# Mutating a helical minibinder against a DarT domain-containing protein

The starting design was an 81-residue minibinder that laid three helices against a DarT domain-containing protein from Bacillota.

Target sequence: MVDIKARGIDHLVHFTNINNIDNIMRHGLLNTQDLKEQNIPFIFTDEYKLDGRHGLSLSVQFPNYKMFYSKTNKSPQNDMVVLLIAPELINEKKCLYFYGNAATTELRNMSSSDLMTDIAWETMFSDKVDGILRSELNIPNSFTTNPQAEVICLEPIEPKYIKKIICKSDDQLDRVSNYLDIVGKNEHYFKPRKDYTFW

Starting binder sequence: SEYERELAFLRAALAKARRYLREAEAGPDNGYYAKLVKFYGSEGDMTPEEVRQEAIRFLKRAIKNTRKKIREVRRQRAAAQ

Predicted structure:
């Protein structure tokens, strides 16, 4: 069991096309394979290059900005919103802990059992990860050392875990306004932190 | 049907938005208003009254947009029958 409170982690982060929100709130976050098998319409924003690991990619505390920027550049009409996910999910679901981008050769070759350990979790926050020195980043304790670090959830994420739907604009907010208790507008989640390099 | 489930959800959301709007209009010590303060404070400058006015604006728009969604689902249901 990993200790999310000791690091001040308030949420996990997932971004998706706003047109997916109704299906997510009805069925939960389902991986690509489950969506296809259930014939649930979904606007996919990624090319999947993972070595057969069918999971839901989450970042810790702040969006994986490099991935977000890449998706918006490849598809200018891609109308993205941010989901804030209950962090207790990590201790209630099977999760893999990647200290960097899960598609890299080293991480693709690691076993799932090695990626599910407390050591794998702690490595996401290590002083040095893949040439990145945490002491030089000036980041909060809740942030991963590598901004591309991922938590991959191997199970469906039920709607109860979705704490917030964060919109960039009033137009987006209006489109999801029927989810009254969890919608909000906050441009901060759509901008890079100065402490992480924007690519 | 899937249409009837969606209409039930949207009608419940509409009723909730109307209740929250009445609460926000009644004054600064309402429940919905208190929920919003931390959420809209990311830019650092809104007073509690400014947050309340933004909540009122949002709730009026949410009512309008939710009614529009209800009409759209009803049209889709009628077209499918």
């Amino acid at each position: 069991m990993v200790d999310i409170k000791a690091r001040g982690i308030d949420h996990l982060v997932h971004f998706t096309n706003i047109n997916n929100i109704d299906n997510i709130m009805r069925h939960g976050l389902l991986n690509t394979q489950d969506l296809k098998e259930q014939n649930i319409p979904f606007i996919f924003t990624d090319e999947y290059k993972l070595d057969g690991r069918h999971g839901l990619s989450l970042s810790v505390q702040f969006p994986n900005y490099k991935m977000f920027y890449s998706k918006t550049n490849k598809s200018p009409q891609n109308d993205m919103v941010v989901l804030l996910i209950a962090p207790e999910l990590i201790n209630e679901k099977k999760c893999l802990y990647f200290y960097g981008n899960a598609a890299t050769t080293e991480l693709r070759n690691m076993s799932s059992s090695d990626l599910m350990t407390d050591i794998a979790w702690e490595t996401m926050f290590s002083d040095k990860v893949d040439g990145i020195l945490r002491s030089e980043l000036n980041i909060p304790n809740s942030f991963t050392t590598n901004p591309q670090a991922e938590v991959i959830c191997l199970e469906p994420i039920e709607p109860k875990y979705i704490k917030k739907i964060i919109c960039k604009s009033d137009d987006q907010l209006d489109r999801v306004s029927n989810y009254l208790d969890i919608v909000g507008k906050n441009e901060h989640y759509f901008k890079p932190r100065k402490d992480y390099t924007f690519w | 049907s899937e249409y009837e489930r969606e209409l039930a959800f949207l009608r419940a959301a509409l009723a909730k938005a109307r209740r929250y709007l009445r609460e926000a209009e009644a004054g600064p010590d309402n429940g919905y208003y208190a929920k919003l303060v931390k959420f809209y404070g990311s830019e650092g400058d809104m007073t509690p009254e400014e947050v309340r006015q933004e909540a009122i604006r949002f709730l009026k728009r949410a009512i309008k947009n939710t009614r529009k969604k209800i009409r759209e689902v009803r049209r889709q249901r009628a077209a499918a029958q």

Binder helix 1 ran along the target loop spanning Ser177 to Ile182. Phe39 of helix 2 rested on the target's strands, while helix 3 placed Phe58 among hydrophobic side chains and paired arginines with target Asp170 and Asp174. All structures and binding outcomes described here were computed, not measured.

## 1. A13S/Y20S/S42L/N65Y

Binder Ala13 lay against target Asn178, Tyr20 touched Leu180 and hydrogen-bonded to Asp181, and Asn65 met Asp174; Ser42 had no consistent partner. In sum, the mutations were a large predicted setback. No reliable pose emerged, possibly because Tyr20's ring was lost or position 65 became crowded.

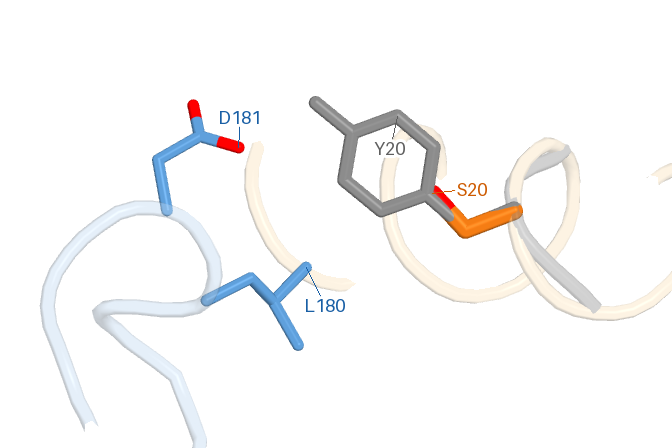
Y20S near target Leu180 and Asp181, overlaid on the earlier pose, with the old side chain gray, the new one orange and target residues blue. Throughout, dashed lines are the polar contacts of just the one model drawn; the text goes by what most predictions agree on, which may be fewer bonds.

## 2. R5Y/K16E

Binder Arg5 sat near the like-charged target Arg26, while Lys16 touched Leu180 and formed a salt bridge with Asp181. On this prediction, R5Y/K16E would make binding much weaker. The binder could not be placed confidently, plausibly because Glu16 turned attraction to Asp181 into repulsion.

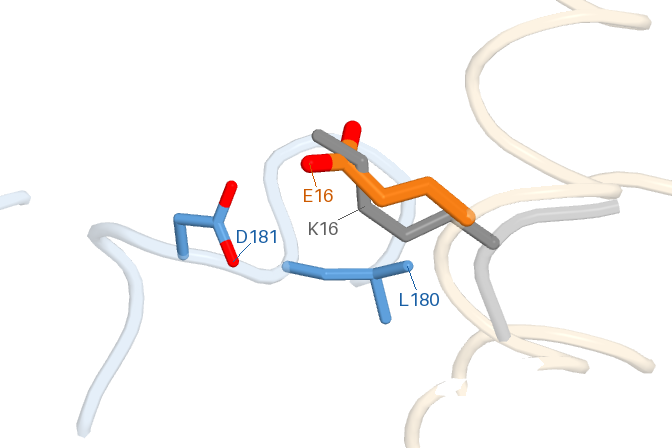
K16E overlaid on the earlier pose, beside target Leu180 and Asp181.

## 3. F58D/K69R

Binder Phe58 nestled among target Leu173, Ser177, Leu180 and Val183, and Lys69 hydrogen-bonded to Asn178 and the Arg175 backbone. With F58D/K69R, the modelled binder ended up binding far worse. Its pose was uncertain; burying a carboxylate in a largely hydrophobic patch was the likeliest cost.

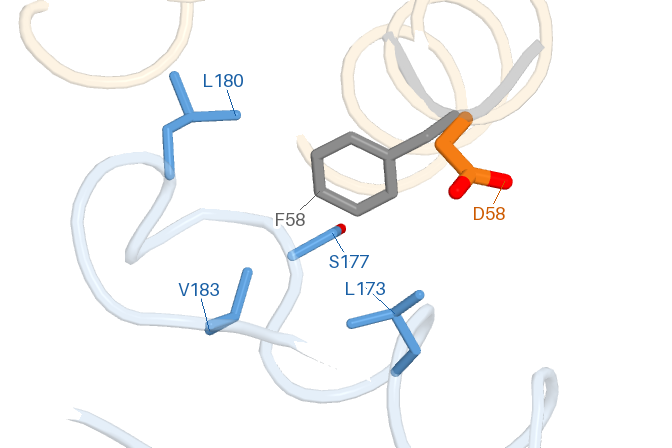
F58D overlaid on the earlier pose, among target Leu173, Ser177, Leu180 and Val183.

## 4. R5E/K16R/Y20F/P28G

Binder Arg5 neighboured target Arg26, Lys16 and Tyr20 both engaged Leu180 and Asp181, and Pro28 made no lasting contact. Predicted affinity afterwards stood far below that of the working design. No dependable pose was found. Phenylalanine lacks the hydroxyl that bonded to Asp181, which may have contributed.

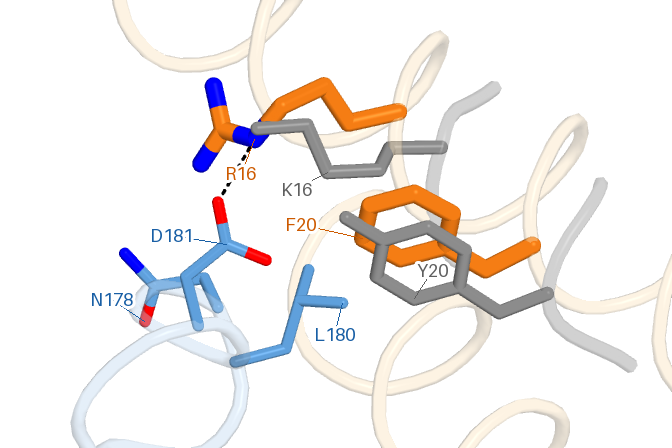
Y20F and K16R with target Asn178, Leu180 and Asp181.

## 5. K16R/S42G

Binder Lys16 paired with target Asp181, whereas loop residue Ser42 had no regular partner. Against the target, this variant was predicted to perform far worse than the working design. Its placement was unresolved despite the retained charge, so lysine's shape may matter, although glycine could also have loosened the loop.

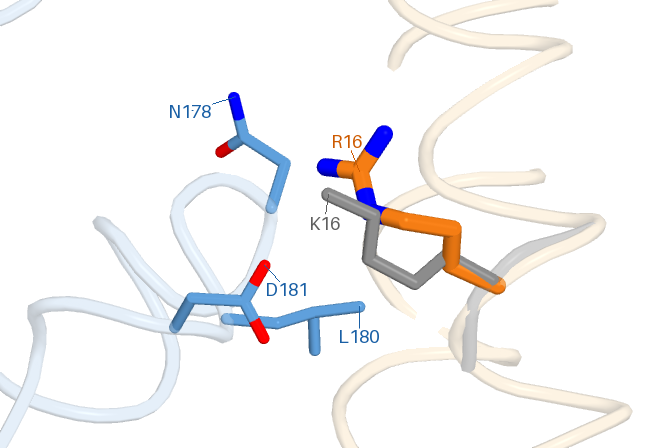
K16R with target Asn178, Leu180 and Asp181.

## 6. L10K/Y32F

Binder Leu10 rested against target Asn178, and Tyr32 grazed Leu180. Overall, the computed change was neutral, and it was not kept. Lys10 only brushed Asn178, and Phe32 and Ala17 lost touch with Leu180, but Lys16 packed closer to Asp181, perhaps compensating.

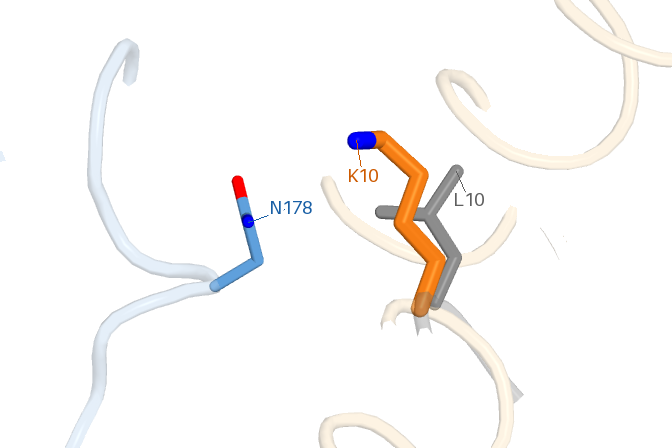
L10K beside target Asn178.

## 7. F9W/K16A

Binder Phe9 leaned on target Tyr179, and Lys16 contacted Leu180 and Asp181. The prediction was that F9W/K16A would weaken binding greatly. No convincing pose remained. Alanine cannot form the salt bridge, a likely cause, though tryptophan's bulk was not tested separately.

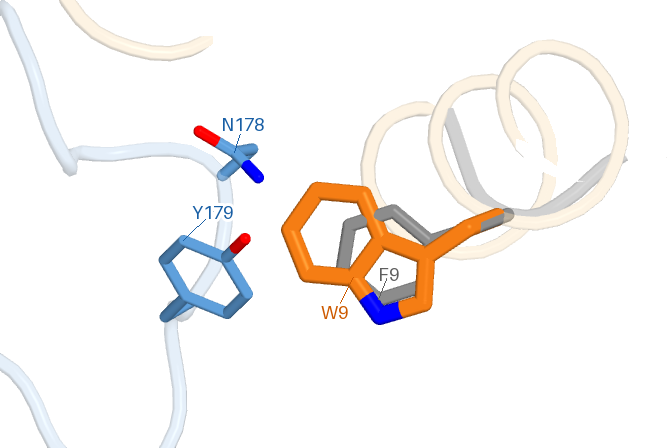
F9W overlaid on the earlier pose, near target Asn178 and Tyr179.

## 8. K16Y/R61K

Binder Lys16 and Arg61 formed salt bridges with target Asp181 and Asp174, respectively. After K16Y/R61K, the binder was expected to bind far worse. It had no well-defined pose, perhaps because tyrosine removed one ion pair while the shorter lysine strained the other.

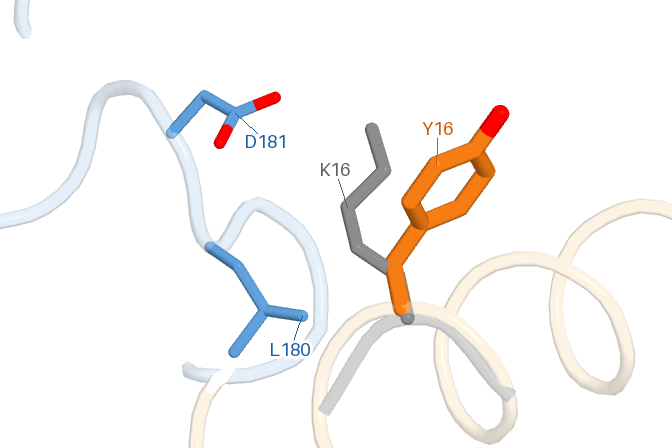
K16Y overlaid on the earlier pose, beside target Leu180 and Asp181.

## 9. R5Y/G41R

Binder Arg5 lay close to target Arg26, and Gly41 had no stable contact. Computed affinity after R5Y/G41R rose above that of the working design, which this variant replaced. Tyr5 lay against Arg26, Arg41 skimmed Lys185 and binder Ala62 met Ser177, although binder Glu6 lost its bridge to Arg26. Relief of charge repulsion may have helped. The result also pointed to K16E as the liability in variant 2.

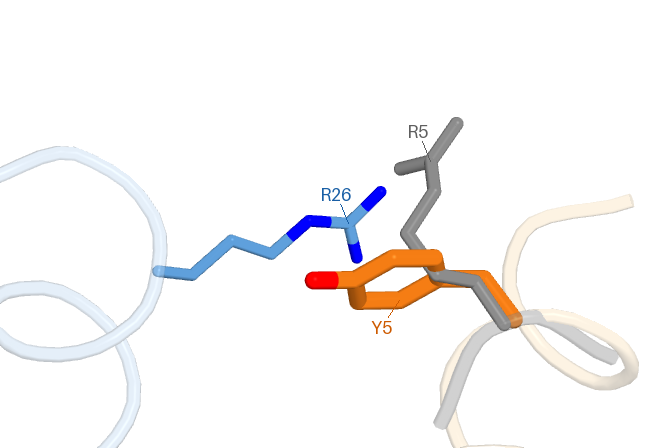
R5Y beside target Arg26.

## 10. Y5R/F9A/K35R/R41G

Two mutations reverted binder Tyr5 and Arg41, which touched target Arg26 and, faintly, Lys185. Binder Phe9 contacted Tyr179, and Lys35 had no steady partner. In the model, this variant outperformed the working design and was carried forward. Arg35 formed a salt bridge with Asp181, binder Glu6 regained Arg26 and Tyr20 settled against Leu180, while positions 5, 9 and 41 made no lasting contact. Arginine's longer reach at position 35 plausibly helped, and the Phe9 ring appeared dispensable.

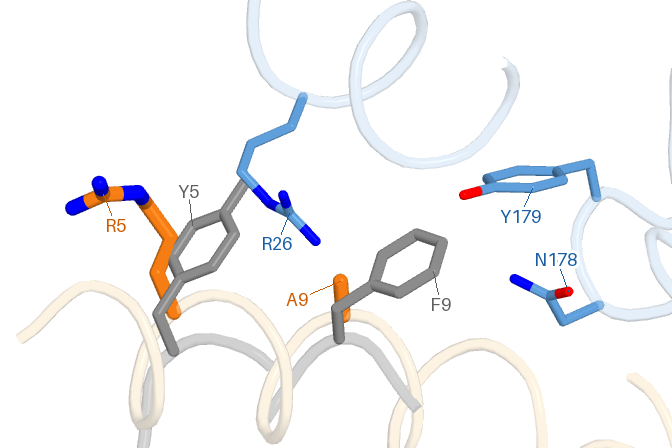
F9A and Y5R with target Arg26, Asn178 and Tyr179.

## 11. K38Q/Y40D/F58M/K69E

Binder Lys38 grazed target Lys164, Tyr40 engaged Gly184 and Lys185, Phe58 filled the hydrophobic patch, and Lys69 bonded to Asp22, Arg175 and Asn178. Together, the mutations amounted to a major predicted setback. No trustworthy pose resulted. Glu69 may have been repelled by Asp22, and removing two aromatic rings probably cost packing.

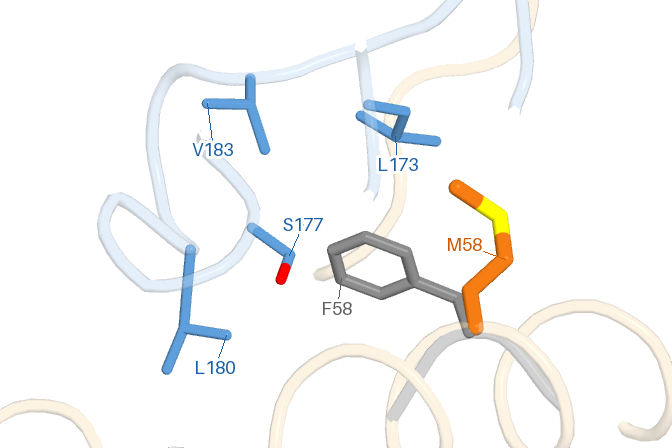
F58M overlaid on the earlier pose, among target Leu173, Ser177, Leu180 and Val183.

## 12. A17G/F58K/L59F/A62G

Binder Ala17, Phe58 and, marginally, Leu59 surrounded target Leu180, while Ala62 met Ser177. As modelled, these mutations would make binding much weaker. The pose was again uncertain. As in variant 3, a charge at position 58 probably suited the patch poorly, and the glycines may have destabilized their helices.

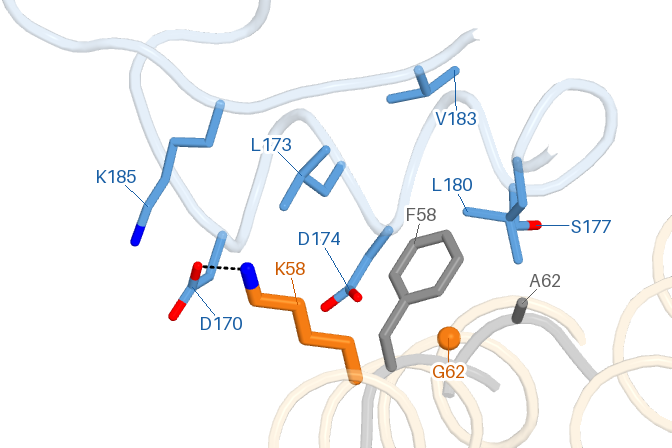
F58K and A62G with target Leu173, Ser177, Leu180, Val183 and neighbouring residues.

## 13. Y33Q/K38E

In binder helix 2, Tyr33 had no consistent target contact and Lys38 only just reached target Lys164. With Y33Q/K38E, the binder ended up with better predicted binding and became the working design. Glu38 formed a salt bridge with Lys164, binder Phe39 gained contact with Ile166, and Gln33 remained unengaged. Replacing a like charge with an opposite one was the probable benefit, though it was not tested alone.

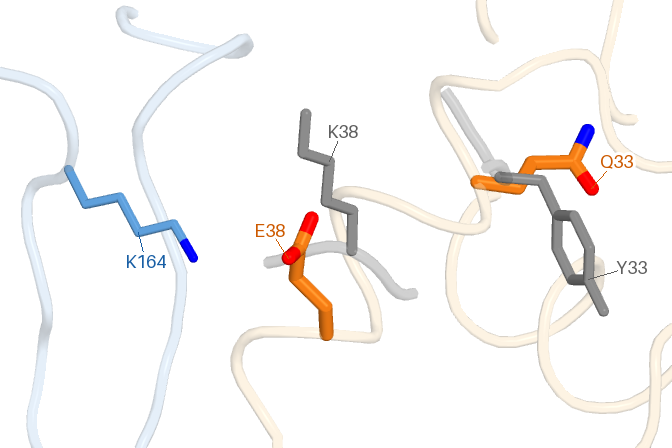
K38E and Y33Q with target Lys164, the previous binder overlaid on the new pose.

## 14. A17S/Y40E

Binder Ala17 sat against target Leu180, and Tyr40 against Lys185. Expected affinity after A17S/Y40E fell below that of the working design. Ser17 kept its contact, but Glu40 only brushed Lys185 and Asn186, and binder Tyr32 lost a hydrogen bond to the Leu180 backbone. An opposite charge seemingly could not replace aromatic packing on Lys185, though a polar serine beside Leu180 may also have hurt.

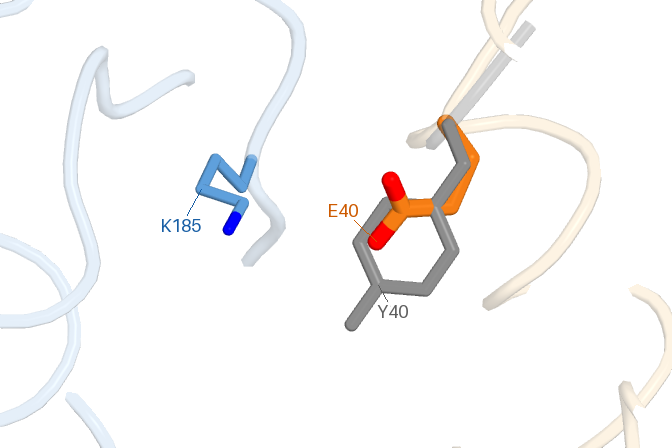
Y40E beside target Lys185.

## 15. E6Q/N30D

Binder Glu6 now lay near the like-charged target Asp22, and loop residue Asn30 had no regular partner. This variant's predicted performance was on par with the working design, which was retained. Gln6 contacted Arg26, binder Tyr20 added packing against Asp181, and Asp30 stayed unengaged. The contacts did not explain why no gain followed.

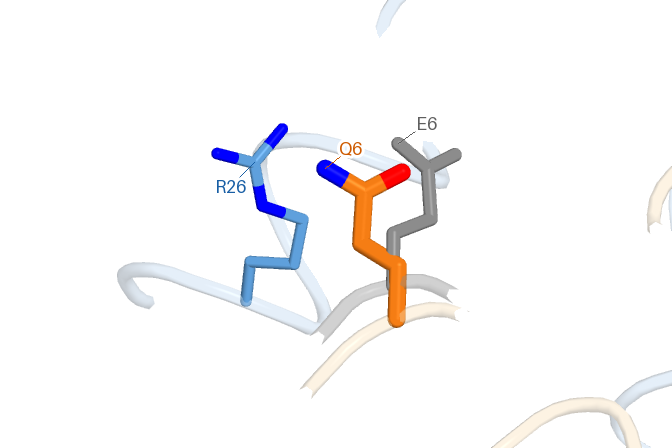
E6Q beside target Arg26.

## The final design

The best design was variant 13, which carried F9A/Y33Q/K35R/K38E relative to the start. It had a confidently modelled interface and was predicted to bind far better than the starting design.

Final binder sequence: SEYERELAALRAALAKARRYLREAEAGPDNGYQARLVEFYGSEGDMTPEEVRQEAIRFLKRAIKNTRKKIREVRRQRAAAQ

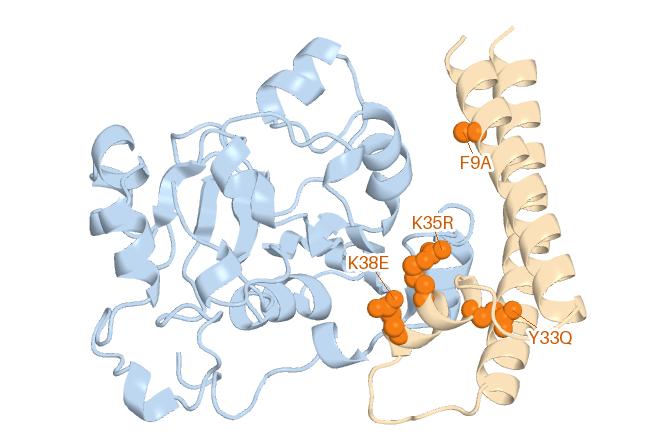
The final complex, with the target pale blue, the binder pale orange and side chains that differ from the start as orange spheres.

## What the target wants from a binder

The predictions favored hydrophobic packing around target Leu180 and Val183, with binder Phe58 central and Ala17 alongside. Aromatic Phe39 and Tyr40 covered the target's strands, although position 39 was never varied.

Around this core they favored complementary polar groups: binder Lys16, Arg35 and the Tyr20 hydroxyl at target Asp181, Glu38 at Lys164, Arg61 at Asp174, and Lys69 at Asp22 and Asn178. Binder positions 5, 6, 10, 30, 32, 33 and 41 accepted substitutions, and alanine sufficed at position 9.

The predictions disfavored variants with a charge at position 58, an acid at position 40 or 69, or any tested replacement of Lys16 or Tyr20, even a conservative one. Because every variant combined mutations, these preferences for individual positions remain inferences.